# Interface substitutions in an antibody Fv modelled against a DUF2190 protein

The target is a bacterial DUF2190 domain-containing protein. The site spans strands and loops, mixing small or aliphatic side chains with polar groups.

Target sequence: MSTTLKNISVYNPGQDITGEAGGSITARTFLKINGNRTGGGNINVVTATAAGRVCGVAANDAASGELVTIARGNSRVVKVTTAGIVVAGAEVEVGSAGKAVTLDAGVAVGYAITGAASGADAEISLY

Starting Fv: VH: QVQLVQSGAEVKKPGASVKVSCKASGYTFIVYFMHWVRQAPGQGLEWMGYINAYEDETKYNEKFKGKATMTSDTSASTAYMELSSLRSDDTAVYYCAREPSGEYYFNYWGQGTTVTVSS VL: DIVMTQSPSTLSASVGDRVTITCKASQSIGDELAWYQQKPGKAPKLLISDATNLKSGVPSRFSGSGSGTEFTLTISSLQPDDFATYFCQQYDSLPLTFGQGTKLEIK

All structures and binding outcomes here are computational predictions, and none comes from an assay. Numbering is sequential along each chain. Binder residues are marked VH or VL, and unmarked residues belong to the target.

In the starting model, VH Val31 rests against target Val87 and Thr102, and VH Phe33 against Ile85. VH Tyr54 covers Ile85, Val87, Ala116 and Ala117, while VH Glu55 meets Ala117. VH Ser101 contacts Val101, and VH Gly102 shares a backbone hydrogen bond with Ala83. Each candidate is built from and compared with the working design, the best sequence so far.

## 1. VH Y32E/Y54I/S101T

VH Y32E/Y54I/S101T appears unfavorable to predicted binding and is set aside. In CDR-H1, VH Tyr32 grazes target Thr102, Leu103 and Asp104, so glutamate could bring like charges together. Isoleucine removes a broad ring from CDR-H2, and threonine adds a methyl group to CDR-H3 beside Val101. The candidate has no reliable pose, so any explanation is tentative.

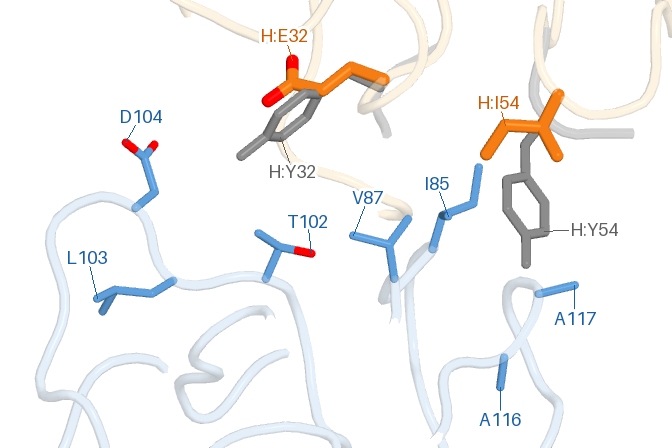
VH Y54I and Y32E are overlaid on the earlier pose, with old side chains gray, new ones orange and target residues, including Ile85, Val87 and Asp104, blue. Throughout, dashed lines are the polar contacts of just the one model drawn; the discussion ignores those that don't recur across predictions.

## 2. VH G102A/N107Q

Modelled binding is impaired in the VH G102A/N107Q candidate, which is dropped. Both positions lie in CDR-H3. Alanine keeps the backbone groups that bond to target Ala83 but restricts their flexibility, while glutamine lengthens a side chain that only brushes Asp104. The complex is too uncertain to show which matters.

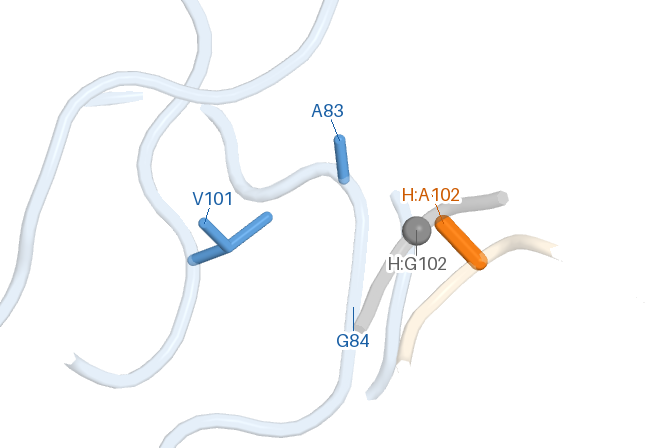
VH G102A is shown with target Ala83, Gly84 and Val101.

## 3. VH V31M/Y54D

With VH V31M/Y54D, predicted affinity goes down, and the working design stands. Methionine puts a longer, flexible chain where CDR-H1 meets target Val87 and Thr102. Aspartate puts a charge where a ring covered the nonpolar patch around Ile85. Burying that charge could be costly, although no dependable pose confirms it.

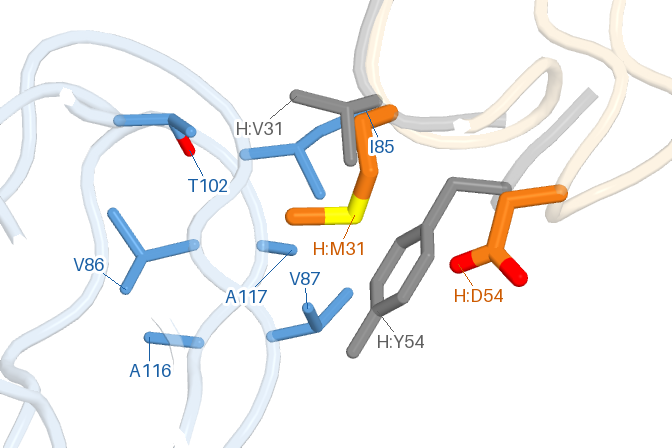
VH V31M and Y54D are overlaid on the earlier pose near target Ile85, Val87 and Thr102.

## 4. VH Y32W/R98S

VH Y32W/R98S is expected to weaken the complex and is not kept. Tryptophan needs more room beside target Thr102 and Leu103. Serine removes the positive charge of VH Arg98, which lightly contacts Asp104 from the base of CDR-H3. Crowding and lost attraction are both plausible, but the candidate cannot be placed with confidence.

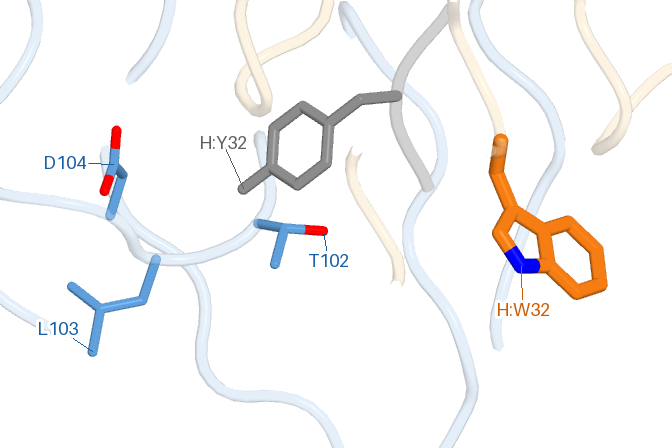
VH Y32W is overlaid on the earlier pose beside target Thr102, Leu103 and Asp104.

## 5. VH Y54F/R98K

The VH Y54F/R98K pair compromises computed affinity and is discarded. Both substitutions are conservative: phenylalanine retains the ring that lay on target Ile85 and Val87, and lysine retains the charge near Asp104. No reliable pose emerges, and the earlier contacts do not explain the loss.

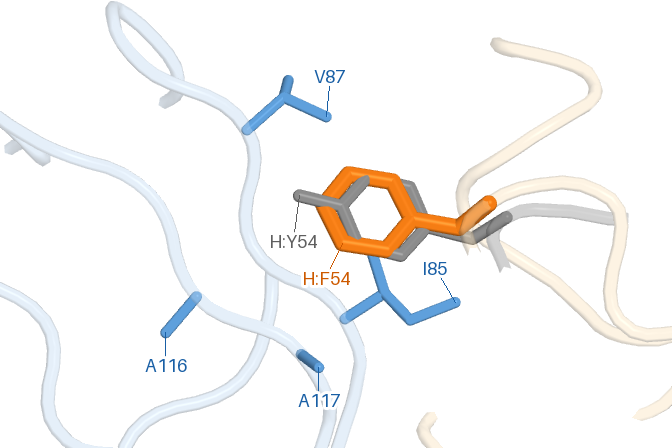
VH Y54F is shown with target Ile85, Val87, Ala116 and Ala117.

## 6. VH Y32F/F33Y/E55Y

Placed in the working design, VH Y32F/F33Y/E55Y seems unfavorable to predicted binding and is not adopted. It removes a hydroxyl near target Leu103, adds one beside nonpolar Ile85, and replaces the CDR-H2 acid touching Ala117 with a ring. The added hydroxyl may suit Ile85 poorly, but the pose is uncertain and this comparison cannot separate the three.

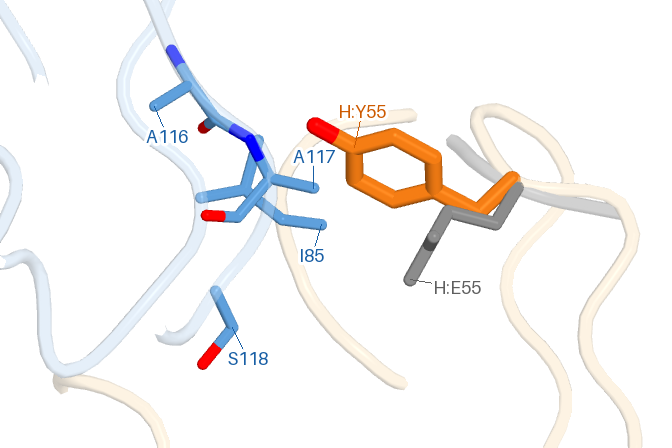
VH E55Y is overlaid on the earlier pose near target Ile85, Ala117 and Ser118.

## 7. VH S101L/G102F

The VH S101L/G102F candidate is impaired in modelled binding and is set aside. Two small CDR-H3 residues, one against target Val101 and one bonded to the Ala83 backbone, become bulky and hydrophobic. They may obstruct the loop's close approach, though the new arrangement is unresolved.

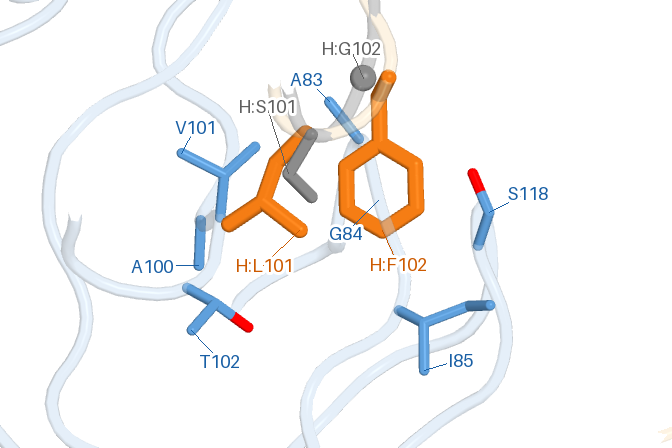
VH S101L and G102F are overlaid on the earlier pose near target Ala83, Gly84 and Val101.

## 8. VH V31M/Y54F/S101D

For VH V31M/Y54F/S101D, predicted affinity falls, leaving the working design unchanged. Aspartate introduces a charge beside hydrophobic target Val101, and the other substitutions alter two side chains that share Val87. Both of those appeared in earlier unfavorable candidates, but never alone. Without a trustworthy pose, the cause stays open.

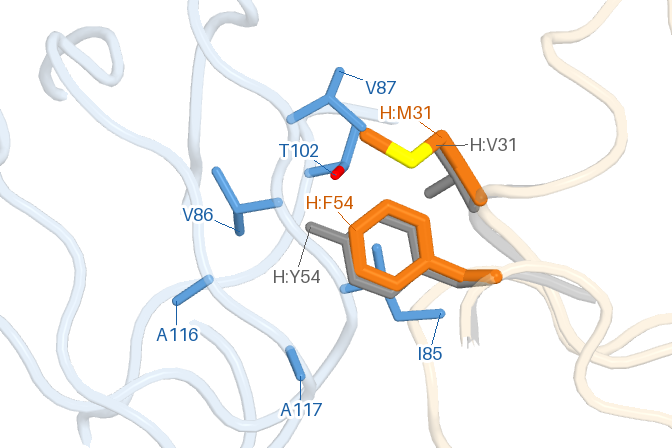
VH Y54F and V31M are overlaid on the earlier pose near target Ile85, Val87 and Thr102.

## 9. VH F33I/Y54V/E55W

VH F33I/Y54V/E55W is expected to weaken the complex and is dropped. Two rings contacting target Ile85 give way to smaller branched chains, while a large indole replaces the glutamate at Ala117. Reduced coverage of the nonpolar patch is one possible reason, although the model settles on no clear pose.

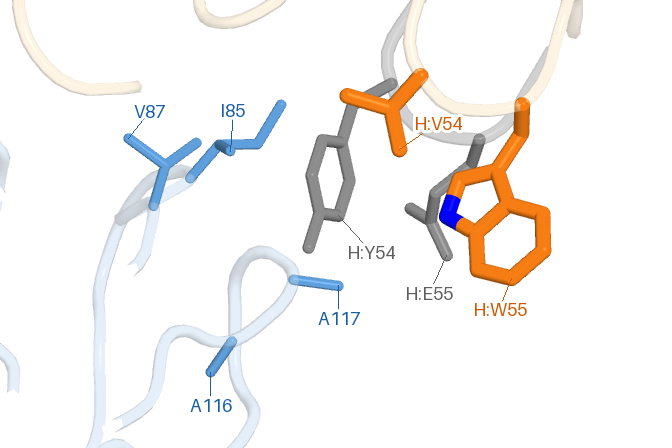
VH Y54V and E55W are overlaid on the earlier pose near target Ile85, Val87 and Ala117.

## 10. VH E99S/N107S

The VH E99S/N107S pair greatly boosts predicted affinity, and this candidate becomes the working design. In CDR-H3, VH Asn107 only grazed target Asp104, whereas VH Ser107 hydrogen-bonds to it, a natural role for a hydroxyl beside a carboxylate. VH position 99 makes no stable target contact before or after, but removing its charge may ease the approach to Asp104 or reshape the loop.

The pose also shifts. VH Tyr32 now lies against Thr102 and Leu103 and bonds to the Leu103 backbone, while VH Tyr54 leaves Ala117 and VH Ser101 leaves Val101. The gain cannot be assigned to either serine alone.

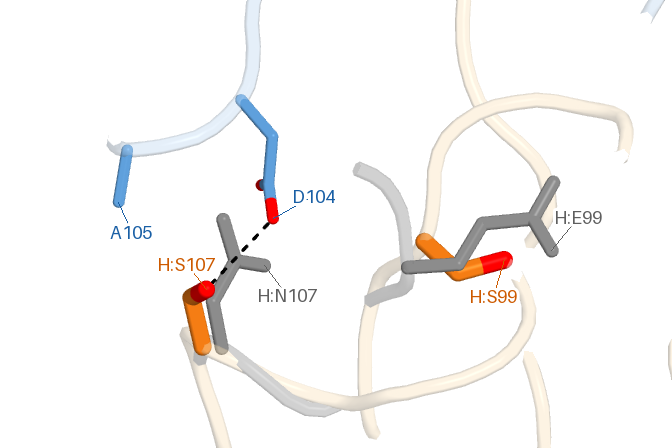
VH N107S and E99S are shown with target Asp104 and Ala105, with the old binder overlaid on the new pose.

## 11. VH Y32F/E55Y

VH Y32F/E55Y appears unfavorable to computed binding and is not kept. VH Glu55 contacts target Ile85 in the working design. Tyrosine keeps that contact, reaches Ala117 and bonds to the Ser118 backbone. VH Phe32 still meets Thr102 but loses both the packing and the hydrogen bond at Leu103.

As the Fv moves, VH Val31 gains Ile85, VH Tyr54 regains Ala117 and VH Ser101 regains Val101. However, VH Pro100 leaves Asp104, and VH Ser101 loses Gly84 and a bond to the Ile85 backbone. In this setting, the losses seem to outweigh the gains.

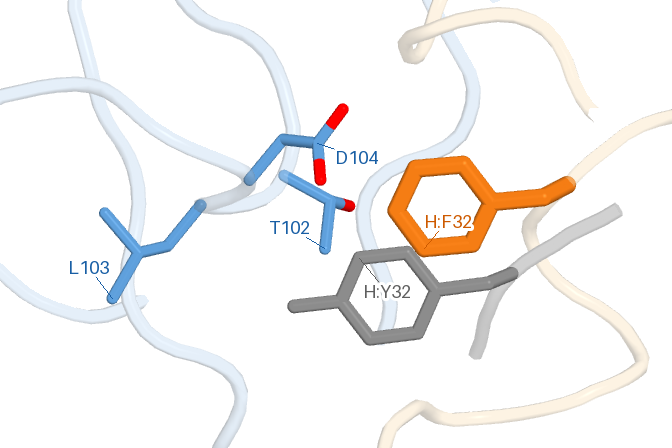
VH Y32F is shown with target Thr102, Leu103 and Asp104.

## 12. VH Y32F/F33Y/E55Y

With VH Y32F/F33Y/E55Y, now on the two-serine background, modelled binding is severely impaired, and the candidate is discarded. It has no reliable pose, yet differs from candidate 11 only by VH F33Y, which implicates that substitution in the further decline. VH Phe33 rests on target Ile85 in the working design, and an added hydroxyl may crowd this spot or be buried without a partner.

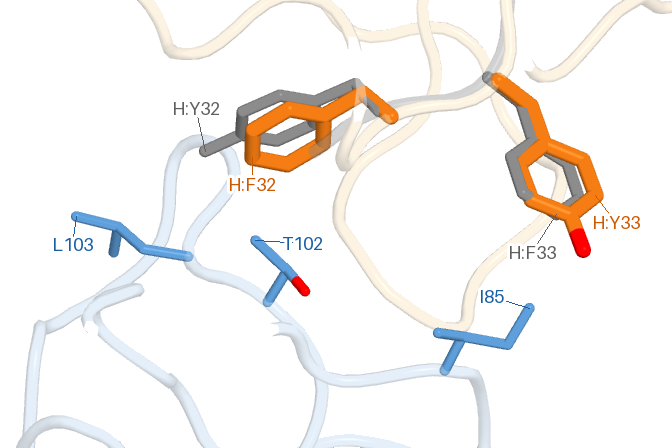
VH Y32F and F33Y are overlaid on the earlier pose near target Ile85, Thr102 and Leu103.

## 13. VH Y32F/E55Y/G102A

With VH Y32F/E55Y/G102A, predicted affinity goes up, and all three substitutions enter the working design. VH Phe32 again keeps only target Thr102, while VH Tyr55 spreads across Ile85, Ala117 and Ser118 and bonds to the Ser118 backbone.

Comparison with candidate 11 isolates VH G102A as the deciding difference in this background. Glycine skimmed Ala83 and Gly84, and alanine has no persistent target contact, so its effect is probably indirect, perhaps through the shape of CDR-H3. In the shifted pose, VH Val31 gains Ile85, VH Pro100 gains Val101, and the VH Glu103 backbone bonds to Ser96. VH Val31 and VH Tyr54 both leave Val87, and VH Ser101 leaves Gly84.

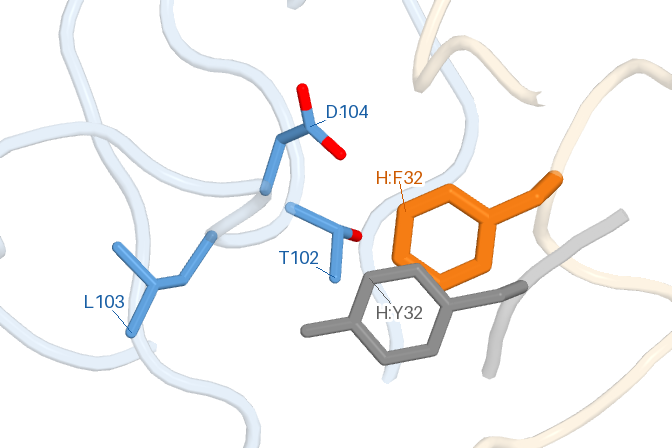
VH Y32F is drawn beside target Thr102, Leu103 and Asp104.

## 14. VH Y55E/S99E/S107N

The sequence containing VH Y55E/S99E/S107N is predicted to bind far more loosely and is not adopted. These reversions remove the ring spanning target Ile85, Ala117 and Ser118, take away the serine bonded to Asp104, and restore two negative charges. No dependable pose remains. The result supports the three replaced residues as a group without ranking them.

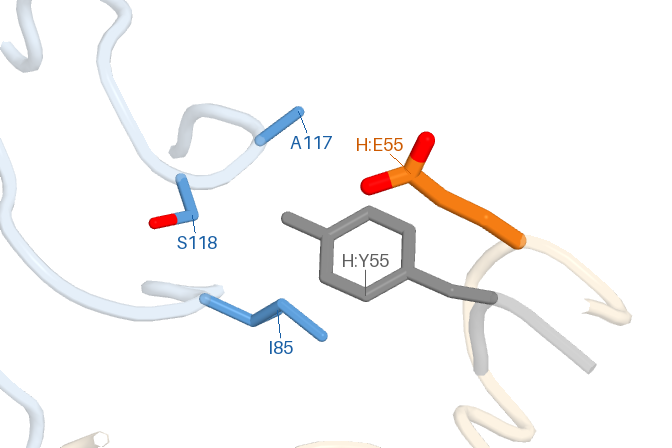
VH Y55E is shown with target Ile85, Ala117 and Ser118.

## The resulting design and the target's preferences

The best design is candidate 13, which carries VH Y32F/E55Y/E99S/G102A/N107S and an unchanged VL. Its predicted binding is far better than that of the starting Fv, and its interface is modelled with moderate confidence.

Final Fv: VH: QVQLVQSGAEVKKPGASVKVSCKASGYTFIVFFMHWVRQAPGQGLEWMGYINAYYDETKYNEKFKGKATMTSDTSASTAYMELSSLRSDDTAVYYCARSPSAEYYFSYWGQGTTVTVSS VL: DIVMTQSPSTLSASVGDRVTITCKASQSIGDELAWYQQKPGKAPKLLISDATNLKSGVPSRFSGSGSGTEFTLTISSLQPDDFATYFCQQYDSLPLTFGQGTKLEIK

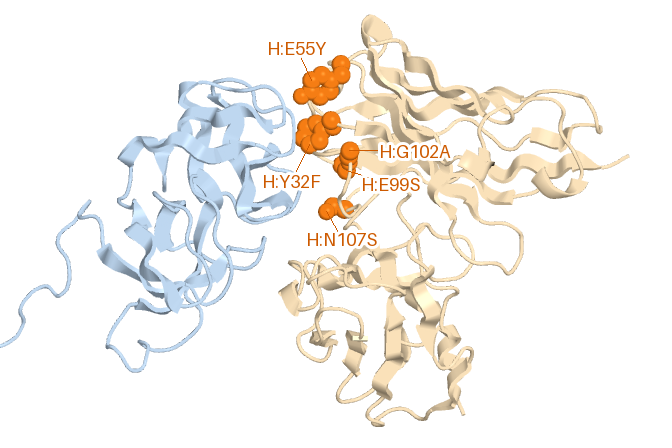
The whole final complex is shown with the target pale blue, the binder pale orange and the side chains that differ from the start as orange spheres.

The predictions favor polar partners around target Asp104: a salt bridge from VH Arg98 and a hydrogen bond from VH Ser107, flanked by packing from VH Pro100 and VH Tyr108. They also favor nonpolar and aromatic cover over Ile85 from VH Val31, VH Tyr54 and VH Tyr55, the last also bonding to the Ser118 backbone, with VH Phe32 on Thr102.

Other contacts come from positions that were never varied. VH Tyr104 lies on Gly95 and Val101 and bonds to Glu93 and the Val94 backbone. VL Glu32 meets Ser96, while VL Asp50 and VL Asn53 engage the loop from Thr49 to Ala51.

Within CDR-H3, the predictions favor small, uncharged residues: serines at VH 99 and 107 together, and alanine at VH 102 alongside VH Y32F/E55Y. They disfavor that pair without the alanine, and tyrosine at VH 33. Less certainly, because these substitutions came only in combinations, they disfavor bulk at VH 101 and 102 and replacement of VH Val31, VH Tyr54 or VH Arg98.